Substitutions in a nanobody designed against RcsF

Target, the RcsF protein from Aeromonadales: MKYLALLTALMLCSCSNFEVKTNLDPSNFTEYFKPSKVTEVTEEQLEKMPNRSLGIVSGLSCQIKDGDAIANEADARTEARLKAVDKGANAIKFGKCVRLENTPACKVSVTCYADALVVDEKSL

Starting nanobody (numbered sequentially along the chain): QLQLVESGGGLVQAGGSLRLSCTASGSASFMGWFRQGPGKEREFVAVISWSSGTTYYVDSVKGRFTISRDNAKNTLYLQMNSLKSEDTAVYYCAALLTADGPEYYWGKGTRVTVSS

Folding the sequences together gives this model.
């Protein structure tokens, strides 16, 4: 009886993993939503490499109404990365994120700030 | 599991216009369009942030294509203007459920043929 229950639990876990893999393909999709041309760097790394700021970019994740996706930092940071790519950056340094409620445009908003940078490719 | 259904593909003359639609069965944080031309690899066309509406385009379509969304209908659009023969491809709708997760989905595609 104990072994039968264990076998049942393992079979349930296997089903969910299998289905996700059959619907998802391929790595280029992830590349365009998380552009590989822009490397995330820390302040410590920047102190050790030649760099130039193209300015601060911000990304917004906005929940407009109940039932919409919950605003979150990952989505806001991804939007900031997209803006950095569009400015010609090859690196990004993420700063703080700010969560607000009941702004004029959003029931909940998350805004993340980042410095869009050009760094020496040899230092990457 | 998110399902994506494209429509609006067809045959169109060069210089013409076409509008693609993609209806999603649920929420996604980012949605976009990719295409695969004859004998070519699948390539990025455009992406939109679902919540903010921020867009990004591959250079070859800037000024000609417009990505947009209707949040109420969970529908993504691609307005394609000034079409060229090199725009001939199967166009795929794509969705990324969360930016940091592994969950992304593709539609089955809709064929666009641009004749000279």
């Amino acid at each position: 009886m104990k072994y039968l229950a264990l076998l049942t639990a393992l079979m349930l876990c296997s089903c969910s993993n299998f289905e996700v893999k059959t619907n998802l393909d391929p790595s280029n999709f992830t590349e365009y939503f998380k552009p590989s041309k822009v490397t995330e760097v820390t302040e410590e790394q920047l102190e050790k490499m030649p760099n130039r700021s193209l300015g601060i970019v911000s990304g917004l994740s906005c929940q407009i109404k109940d039932g919409d996706a919950i605003a979150n930092e990952a989505d806001a940071r991804t939007e900031a990365r997209l803006k950095a790519v569009d400015k010609g950056a090859n690196a990004i340094k993420f700063g703080k994120c700010v969560r607000l409620e009941n702004t004029p445009a959003c029931k909940v908003s998350v805004t993340c700030y980042a410095d869009a940078l050009v760094v020496d490719e040899k230092s990457l | 599991q998110l399902q994506l259904v494209e429509s609006g593909g067809g045959l169109v003359q060069a210089g013409g216009s076409l509008r693609l639609s993609c209806t999603a069965s649920g929420s996604a944080s980012f949605m976009g369009w990719f295409r695969q031309g004859p004998g070519k690899e699948r390539e990025f066309v455009a992406v939109i942030s679902w919540s903010s509406g921020t867009t990004y385009y591959v250079d070859s379509v800037k000024g000609r294509f417009t990505i947009s969304r209707d949040n109420a209908k969970n529908t993504l659009y691609l307005q394609m203007n000034s079409l060229k023969s090199e725009d001939t491809a199967v166009y795929y709708c794509a969705a990324l459920l969360t930016a940091d997760g592994p969950e992304y989905y593709w539609g089955k595609g809709t064929r666009v043929t641009v004749s000279s």

Every structure and change in binding below was a computed prediction, not a measurement.

1. The first mutant carried p.Asp100Leu, replacing a binder aspartate that rested against target Ala74. It scored above the starting design and became the reference. Leu100 kept that contact and also reached target Asn72. Binder Thr98 gained hydrogen bonds to target Asn72 and Asp75, while binder Ala99 lost its contacts with target Lys34 and Thr78. Removing a negative charge near the acidic Asp75 may have helped this loop settle.

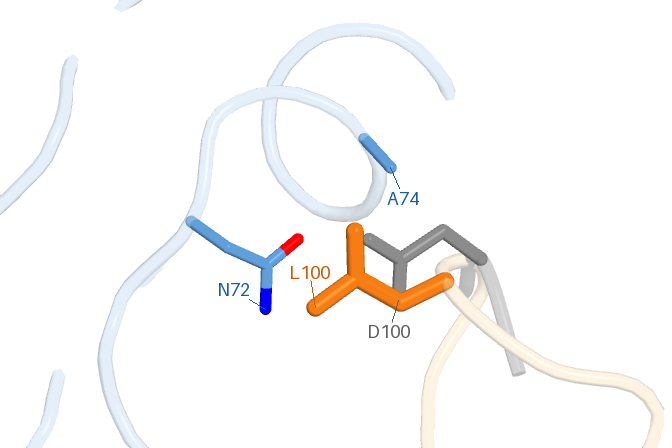
Substitution p.Asp100Leu beside target Asn72 and Ala74, with the old side chain in gray, the new one in orange and target residues in blue. In every panel, a dashed line is a polar contact in that particular model; the description keeps to bonds found in a majority of the models.

2. Next came p.Ser29Leu with p.Phe30Tyr. Binder Ser29 had hydrogen-bonded to target Asp75, and binder Phe30 had nestled among target Phe33, Asp75, Thr78 and Leu82. The mutant ranked far lower than the reference, and no binding mode could be modelled reliably. Leucine cannot supply the serine's hydrogen bond, and tyrosine's hydroxyl may have fitted poorly, so either could have been responsible.

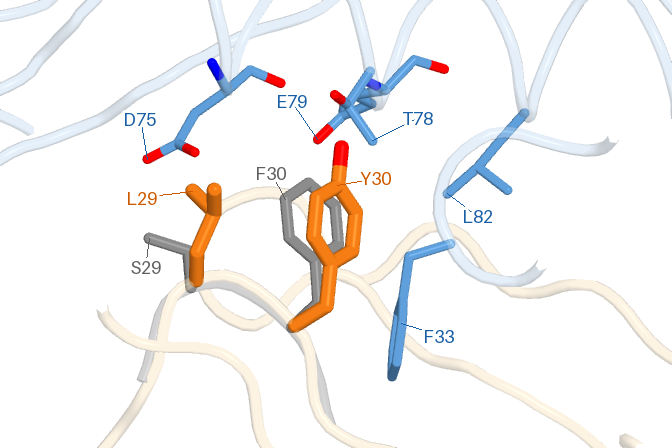
Substitutions p.Phe30Tyr and p.Ser29Leu, overlaid on the earlier pose near target Phe33, Asp75, Thr78 and Leu82.

3. The single substitution p.Phe30Lys replaced the same ring between target Phe33, Asp75, Thr78 and Leu82. It was predicted to be severely damaging and left the binder's placement uncertain. Despite the acids nearby, this site probably needed a broad nonpolar surface more than a flexible, charged chain.

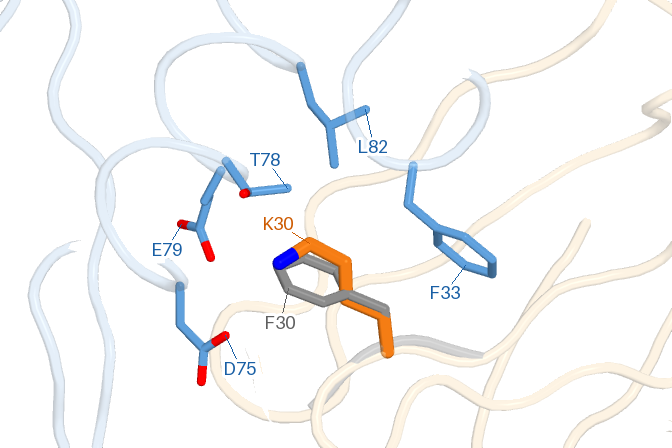
Substitution p.Phe30Lys, overlaid on the earlier pose among target Phe33, Asp75, Glu79 and Leu82.

4. Here p.Phe30Val, again at the ring facing target Phe33 and Leu82, was paired with p.Ala95Phe, at an alanine that only grazed target Phe29. The pair scored far below the reference, without a dependable model of the complex. Valine may have underfilled the ring's space, while phenylalanine may have crowded the alanine's surroundings.

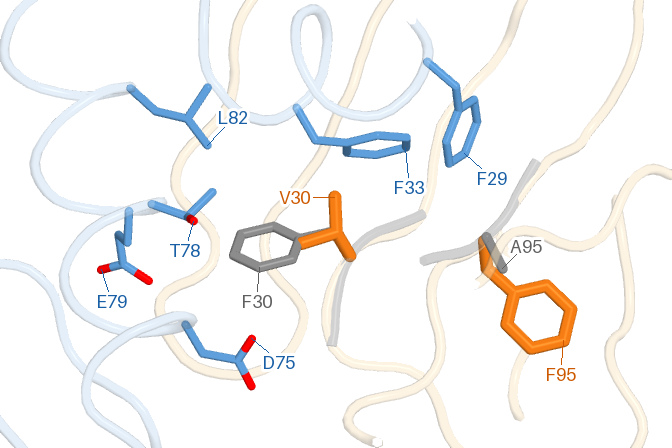
Substitutions p.Phe30Val and p.Ala95Phe, overlaid on the earlier pose near target Phe29, Phe33 and Leu82.

5. This mutant combined p.Phe30Pro, p.Ser52Tyr and p.Pro102Ser. In the binder, Phe30 had occupied its usual site, Ser52 had hydrogen-bonded to target Glu79, and Pro102 had lacked a lasting partner. The combination was predicted to destabilize the complex greatly. Its contacts could not be trusted, but losing the ring or the serine's bond was a plausible cause.

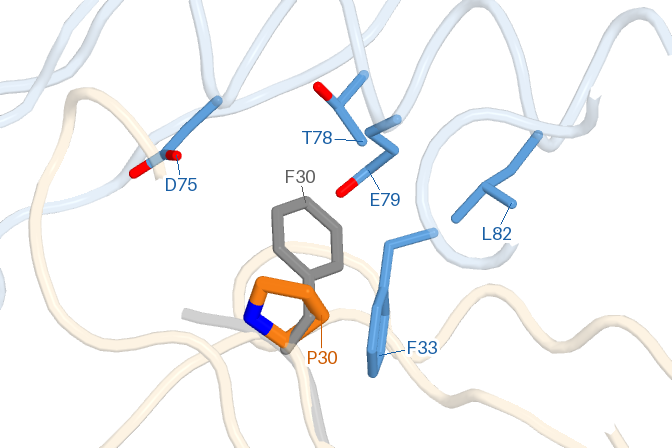
Substitution p.Phe30Pro, overlaid on the earlier pose near target Phe33, Thr78 and Leu82.

6. With p.Leu96Met and p.Ala99Arg, the binder exchanged a leucine lying on target Phe29 and Phe33 and an alanine that touched target Ala74 and bonded through its backbone to Asp75. The mutant ranked lower. Met96 retained both aromatic partners, but Arg99 found no stable contact. The binder shifted, gaining a salt bridge to target Asp86 but losing target Asn72 and Val85. Arginine was perhaps too bulky to sit so close to the helix.

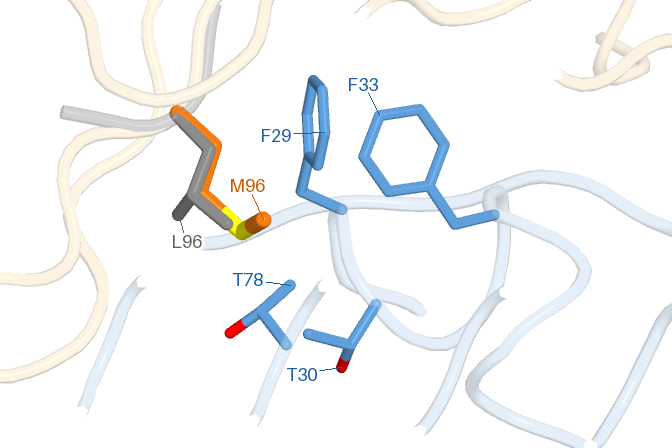
Substitution p.Leu96Met near target Phe29 and Phe33, with the old binder overlaid on the new pose.

7. Substitutions p.Tyr56Phe and p.Leu100Asn altered a tyrosine touching target Val85 and the leucine touching target Asn72 and Ala74. Together they were predicted to be advantageous, and both entered the reference. In a shifted pose, Phe56 lay along target Leu82, Lys83 and Asp86, while Asn100 had no persistent partner. Binder Val47 reached target Phe29, and binder Lys62 formed a salt bridge with target Asp86. Dropping the hydroxyl may have seated the ring better on the helix, although neither substitution was tested alone.

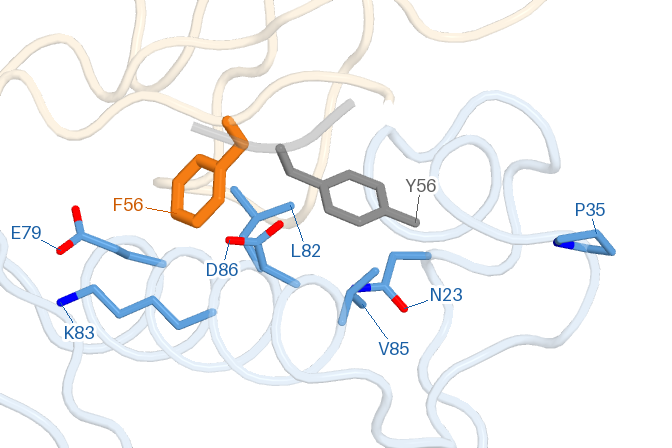
Substitution p.Tyr56Phe with target Leu82, Lys83, Val85 and Asp86.

8. The next mutant carried p.Ser29Asn, p.Thr54His and p.Tyr104Arg. The old residues had hydrogen-bonded to target Asp75, Glu79 and Asn28, respectively, with the tyrosine also covering target Ser27 and Phe29. It scored far below the reference and yielded no convincing docked arrangement. Larger replacements for the two small hydroxyl residues may have spoiled the bonding geometry at the target's acids.

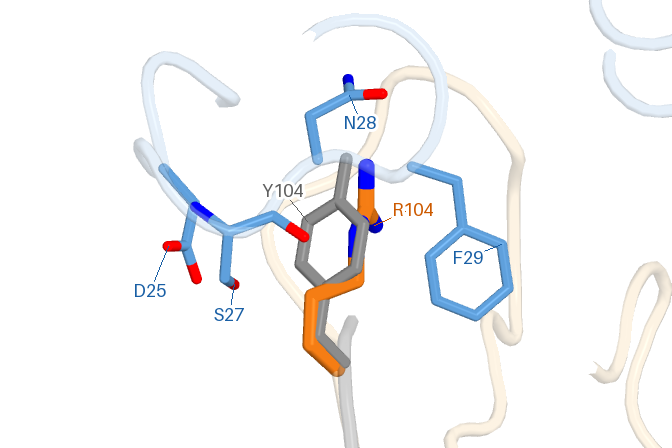
Substitution p.Tyr104Arg, overlaid on the earlier pose near target Ser27, Asn28 and Phe29.

9. Then came p.Ser49Met, p.Ser52Tyr and p.Tyr104Ser. Both serines had hydrogen-bonded to target Glu79, and the tyrosine had spanned target Ser27 to Phe29. The set was predicted to be highly damaging. Met49 merely leaned on Glu79, Tyr52 met target Leu60 and Cys62, and Ser104 touched target Pro26 and Phe29. Binder Phe30 also slipped off target Glu79 and Leu82. The new packing probably could not repay stripping hydrogen bonds from a carboxylate.

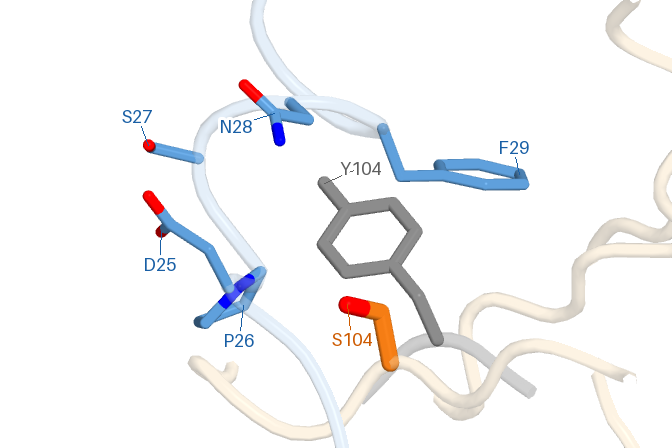
Substitution p.Tyr104Ser with target Pro26, Asn28 and Phe29.

10. In the mutant with p.Ser51Leu and p.Ala95Val, the outgoing serine had hydrogen-bonded to the backbone of target Cys62, and the alanine had brushed target Phe29. It ranked much lower, with no reliable placement. Leucine's inability to make that side-chain bond was one likely cost, though valine's added bulk could also have mattered.

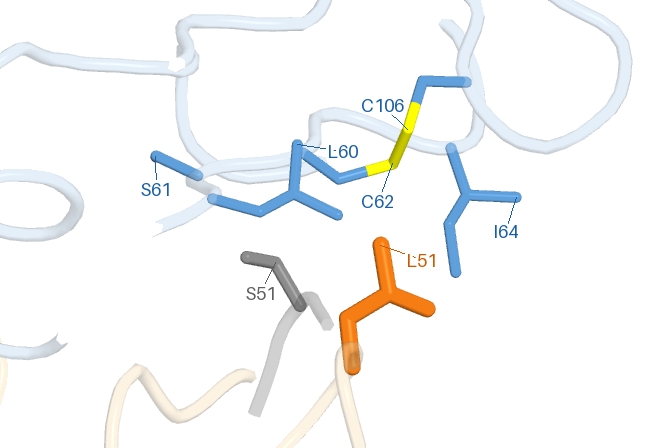
Substitution p.Ser51Leu with target Leu60, Ser61 and Cys62.

11. The pair p.Ser52Gly and p.Ala94Pro replaced a serine contacting target Leu60 and Glu79 and an alanine at the fringe of target Phe29. Strong destabilization was predicted, and the binding mode was unresolved. Glycine removed a hydroxyl that had bonded to Glu79, and proline may have distorted the strand leading into the binder's third binding loop.

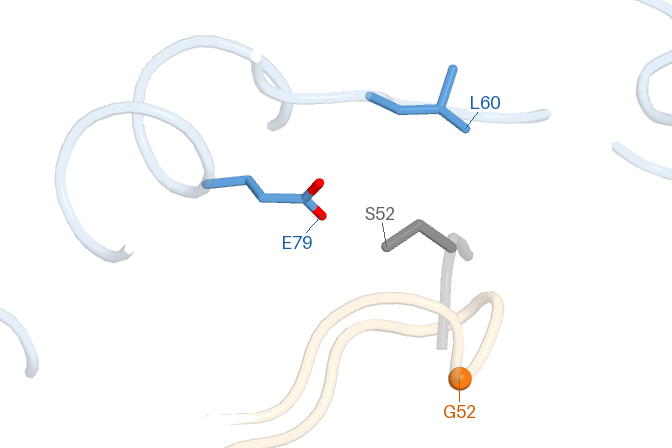
Substitution p.Ser52Gly, overlaid on the earlier pose beside target Leu60 and Glu79.

12. Substitutions p.Ser52Asp and p.Tyr104Trp revisited the serine bonded to target Glu79 and the tyrosine bonded to target Asn28. The result scored far below the reference. Asp52 formed a salt bridge with target Lys83 but sat close to Glu79, and Trp104 lay on target Phe29 and Phe33. As the pose moved, binder Thr54 lost its bond to Glu79. Repulsion between the carboxylates may have outweighed the new salt bridge.

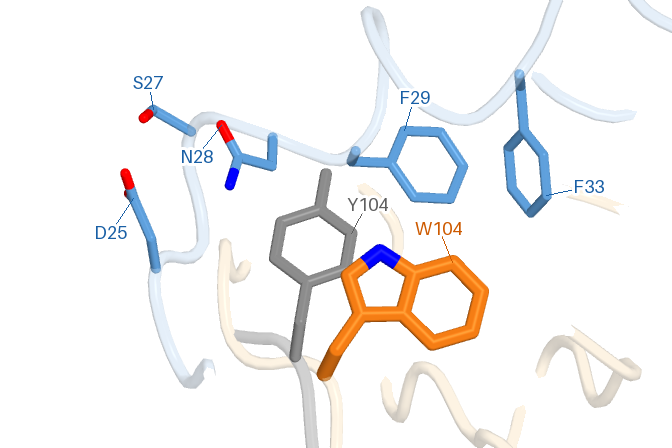
Substitution p.Tyr104Trp with target Asn28, Phe29 and Phe33.

13. This mutant joined p.Val47Leu, at a valine touching target Phe29 and Phe33, with p.Tyr104His, at the tyrosine over target Ser27 to Phe29. It ranked higher and became the reference. Leu47 bridged target Phe33 and Leu82, while His104 contacted target Pro26 and Phe29 and hydrogen-bonded to the Pro26 backbone. Leucine's longer reach or histidine's new bond could have explained the gain. The shifted pose lacked the salt bridge from binder Lys62 to target Asp86, suggesting that it was dispensable.

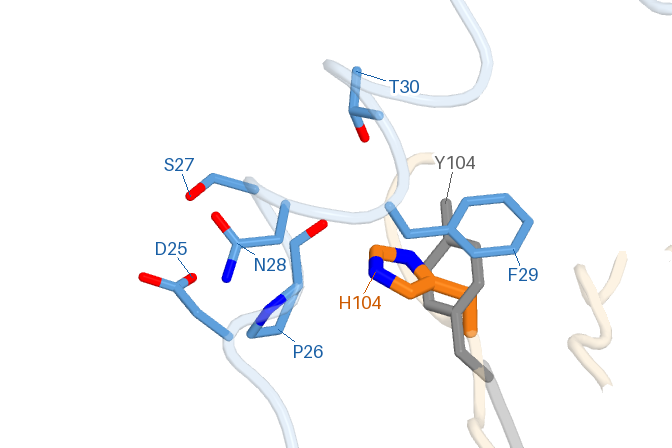
Substitution p.Tyr104His with target Pro26, Asn28 and Phe29.

14. On its own, p.Ser52Thr added a methyl group to the residue that touched target Leu60 and bonded to Glu79. The mutant ranked far lower. Thr52 preserved both interactions, but the binder moved and its Thr54 lost a hydrogen bond to Glu79. This hinted that the hydroxyl cluster was too tightly arranged for even a conservative replacement.

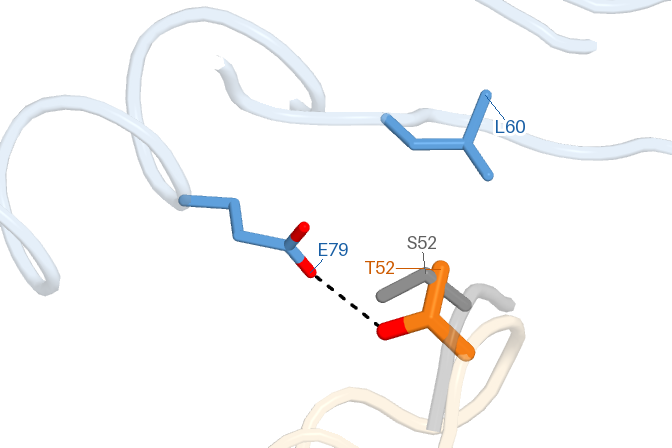
Substitution p.Ser52Thr with target Leu60 and Glu79.

15. Next were p.Phe30Leu, p.Ser49Asn and p.Pro102Val. The phenylalanine had covered target Thr78, Glu79 and Leu82, the serine had bonded to Glu79, and the proline had no regular contact. The mutant was predicted to be very damaging. In an altered pose, Leu30 still met Thr78 and Leu82, Asn49 bonded to Glu79 and the target's Leu60 backbone, and Val102 skimmed target Thr30. These contacts did not explain so large a drop.

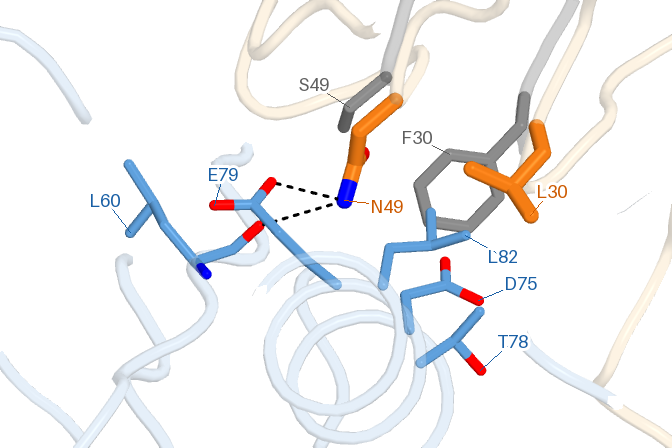
Substitutions p.Phe30Leu and p.Ser49Asn with target Leu60, Thr78, Glu79 and Leu82.

16. Substitution p.Tyr105Gly removed a binder ring that had no consistent contact with the target. It was predicted to be tolerated, scoring about level with the reference, and was not carried forward. Glycine made no lasting contact either, so this side chain apparently contributed little here.

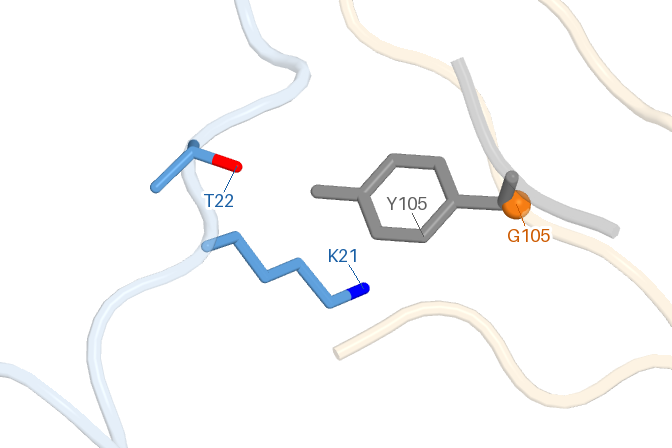
Substitution p.Tyr105Gly with target Lys21 and Thr22.

17. With p.Ser52Gly and p.Ala99Gly, glycines replaced the serine at target Leu60 and Glu79 and the alanine against target Ala74. The mutant scored far below the reference. The pose changed and Gly52 disengaged, although Gly99 made a backbone hydrogen bond to target Asp75. The missing hydroxyl was again a likely cause, possibly compounded by looser loops.

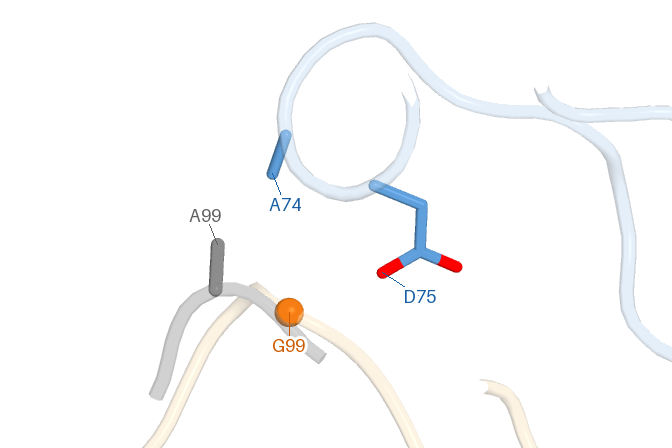
Substitution p.Ala99Gly with target Ala74 and Asp75.

18. The pair p.Ser29Arg and p.Phe56Asp changed the serine bonded to target Asp75 and the ring along target Leu82, Lys83 and Asp86. It was predicted to destabilize the complex severely, and no trustworthy pose emerged. Arginine may have been too long for the serine's place, while aspartate would have traded nonpolar packing for a like charge near Asp86.

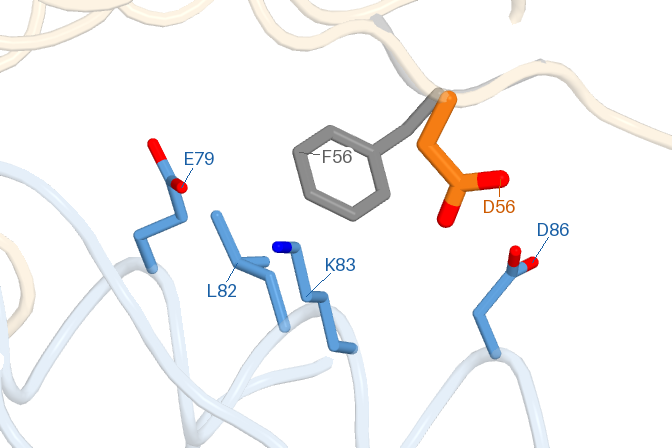
Substitution p.Phe56Asp, overlaid on the earlier pose near target Leu82, Lys83 and Asp86.

19. This mutant combined p.Leu96Phe, p.Asn100Leu and p.His104Tyr. The leucine had touched target Phe29, the asparagine had lacked a stable partner, and the histidine had engaged target Pro26 and Phe29. It scored above the reference and replaced it. With the pose adjusted, Phe96 and Tyr104 both met Phe29, and Leu100 lay among target Phe29, Phe33, Thr78 and Leu82, quite unlike its earlier position by Ala74. Binder Phe56 lost target Asp86. Fuller coverage of the hydrophobic patch probably helped, although no single substitution could be credited.

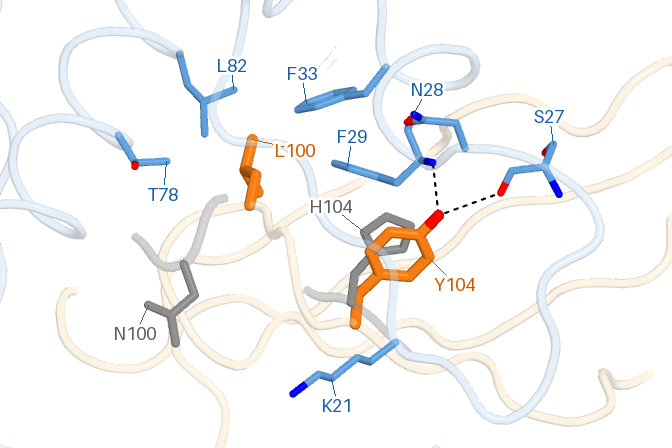
Substitutions p.His104Tyr and p.Asn100Leu with target Phe29, Phe33, Thr78 and Leu82.

Mutant 19 was the best design overall, ranking far higher than the start with a confidently predicted interface. Its net substitutions were p.Val47Leu, p.Tyr56Phe, p.Leu96Phe and p.Asp100Leu, as position 104 had returned to tyrosine.

Final sequence: QLQLVESGGGLVQAGGSLRLSCTASGSASFMGWFRQGPGKEREFVALISWSSGTTFYVDSVKGRFTISRDNAKNTLYLQMNSLKSEDTAVYYCAAFLTALGPEYYWGKGTRVTVSS

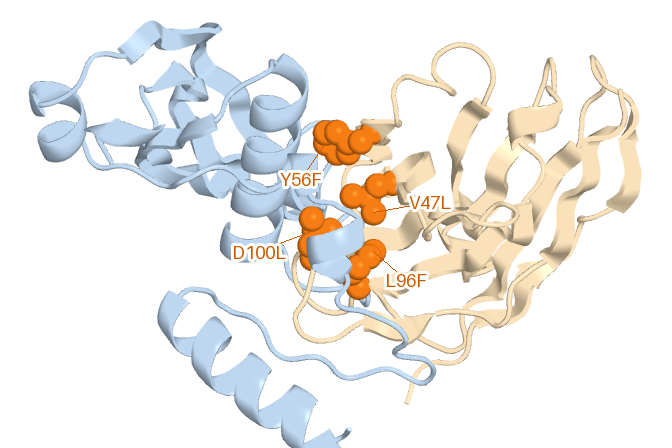
The whole final complex, with the target in pale blue, the binder in pale orange and side chains differing from the start as orange spheres.

The predictions favored a binder that covered the target's helical patch of Phe29, Phe33, Thr78 and Leu82 with nonpolar side chains. In the best design these included aromatic rings at binder positions 30, 34, 44, 56, 96 and 104 and leucines at 47 and 100. They also favored small hydroxyl residues alongside: binder Ser29 for target Asp75, binder Ser51 for the target's Cys62 backbone, and binder Ser49, Ser52 and Thr54 around target Glu79. A small residue at binder position 99 appeared to suit the close approach to target Asp75.

The predictions argued against putting charge on the hydrophobic patch, or enlarging, deleting or acidifying those hydroxyl side chains. Every mutant that altered binder Phe30 or Ser52 ranked far lower, though only p.Phe30Lys and p.Ser52Thr were tested alone. All the predicted gains left Phe30 and the hydroxyl cluster unchanged and reworked the packing around them.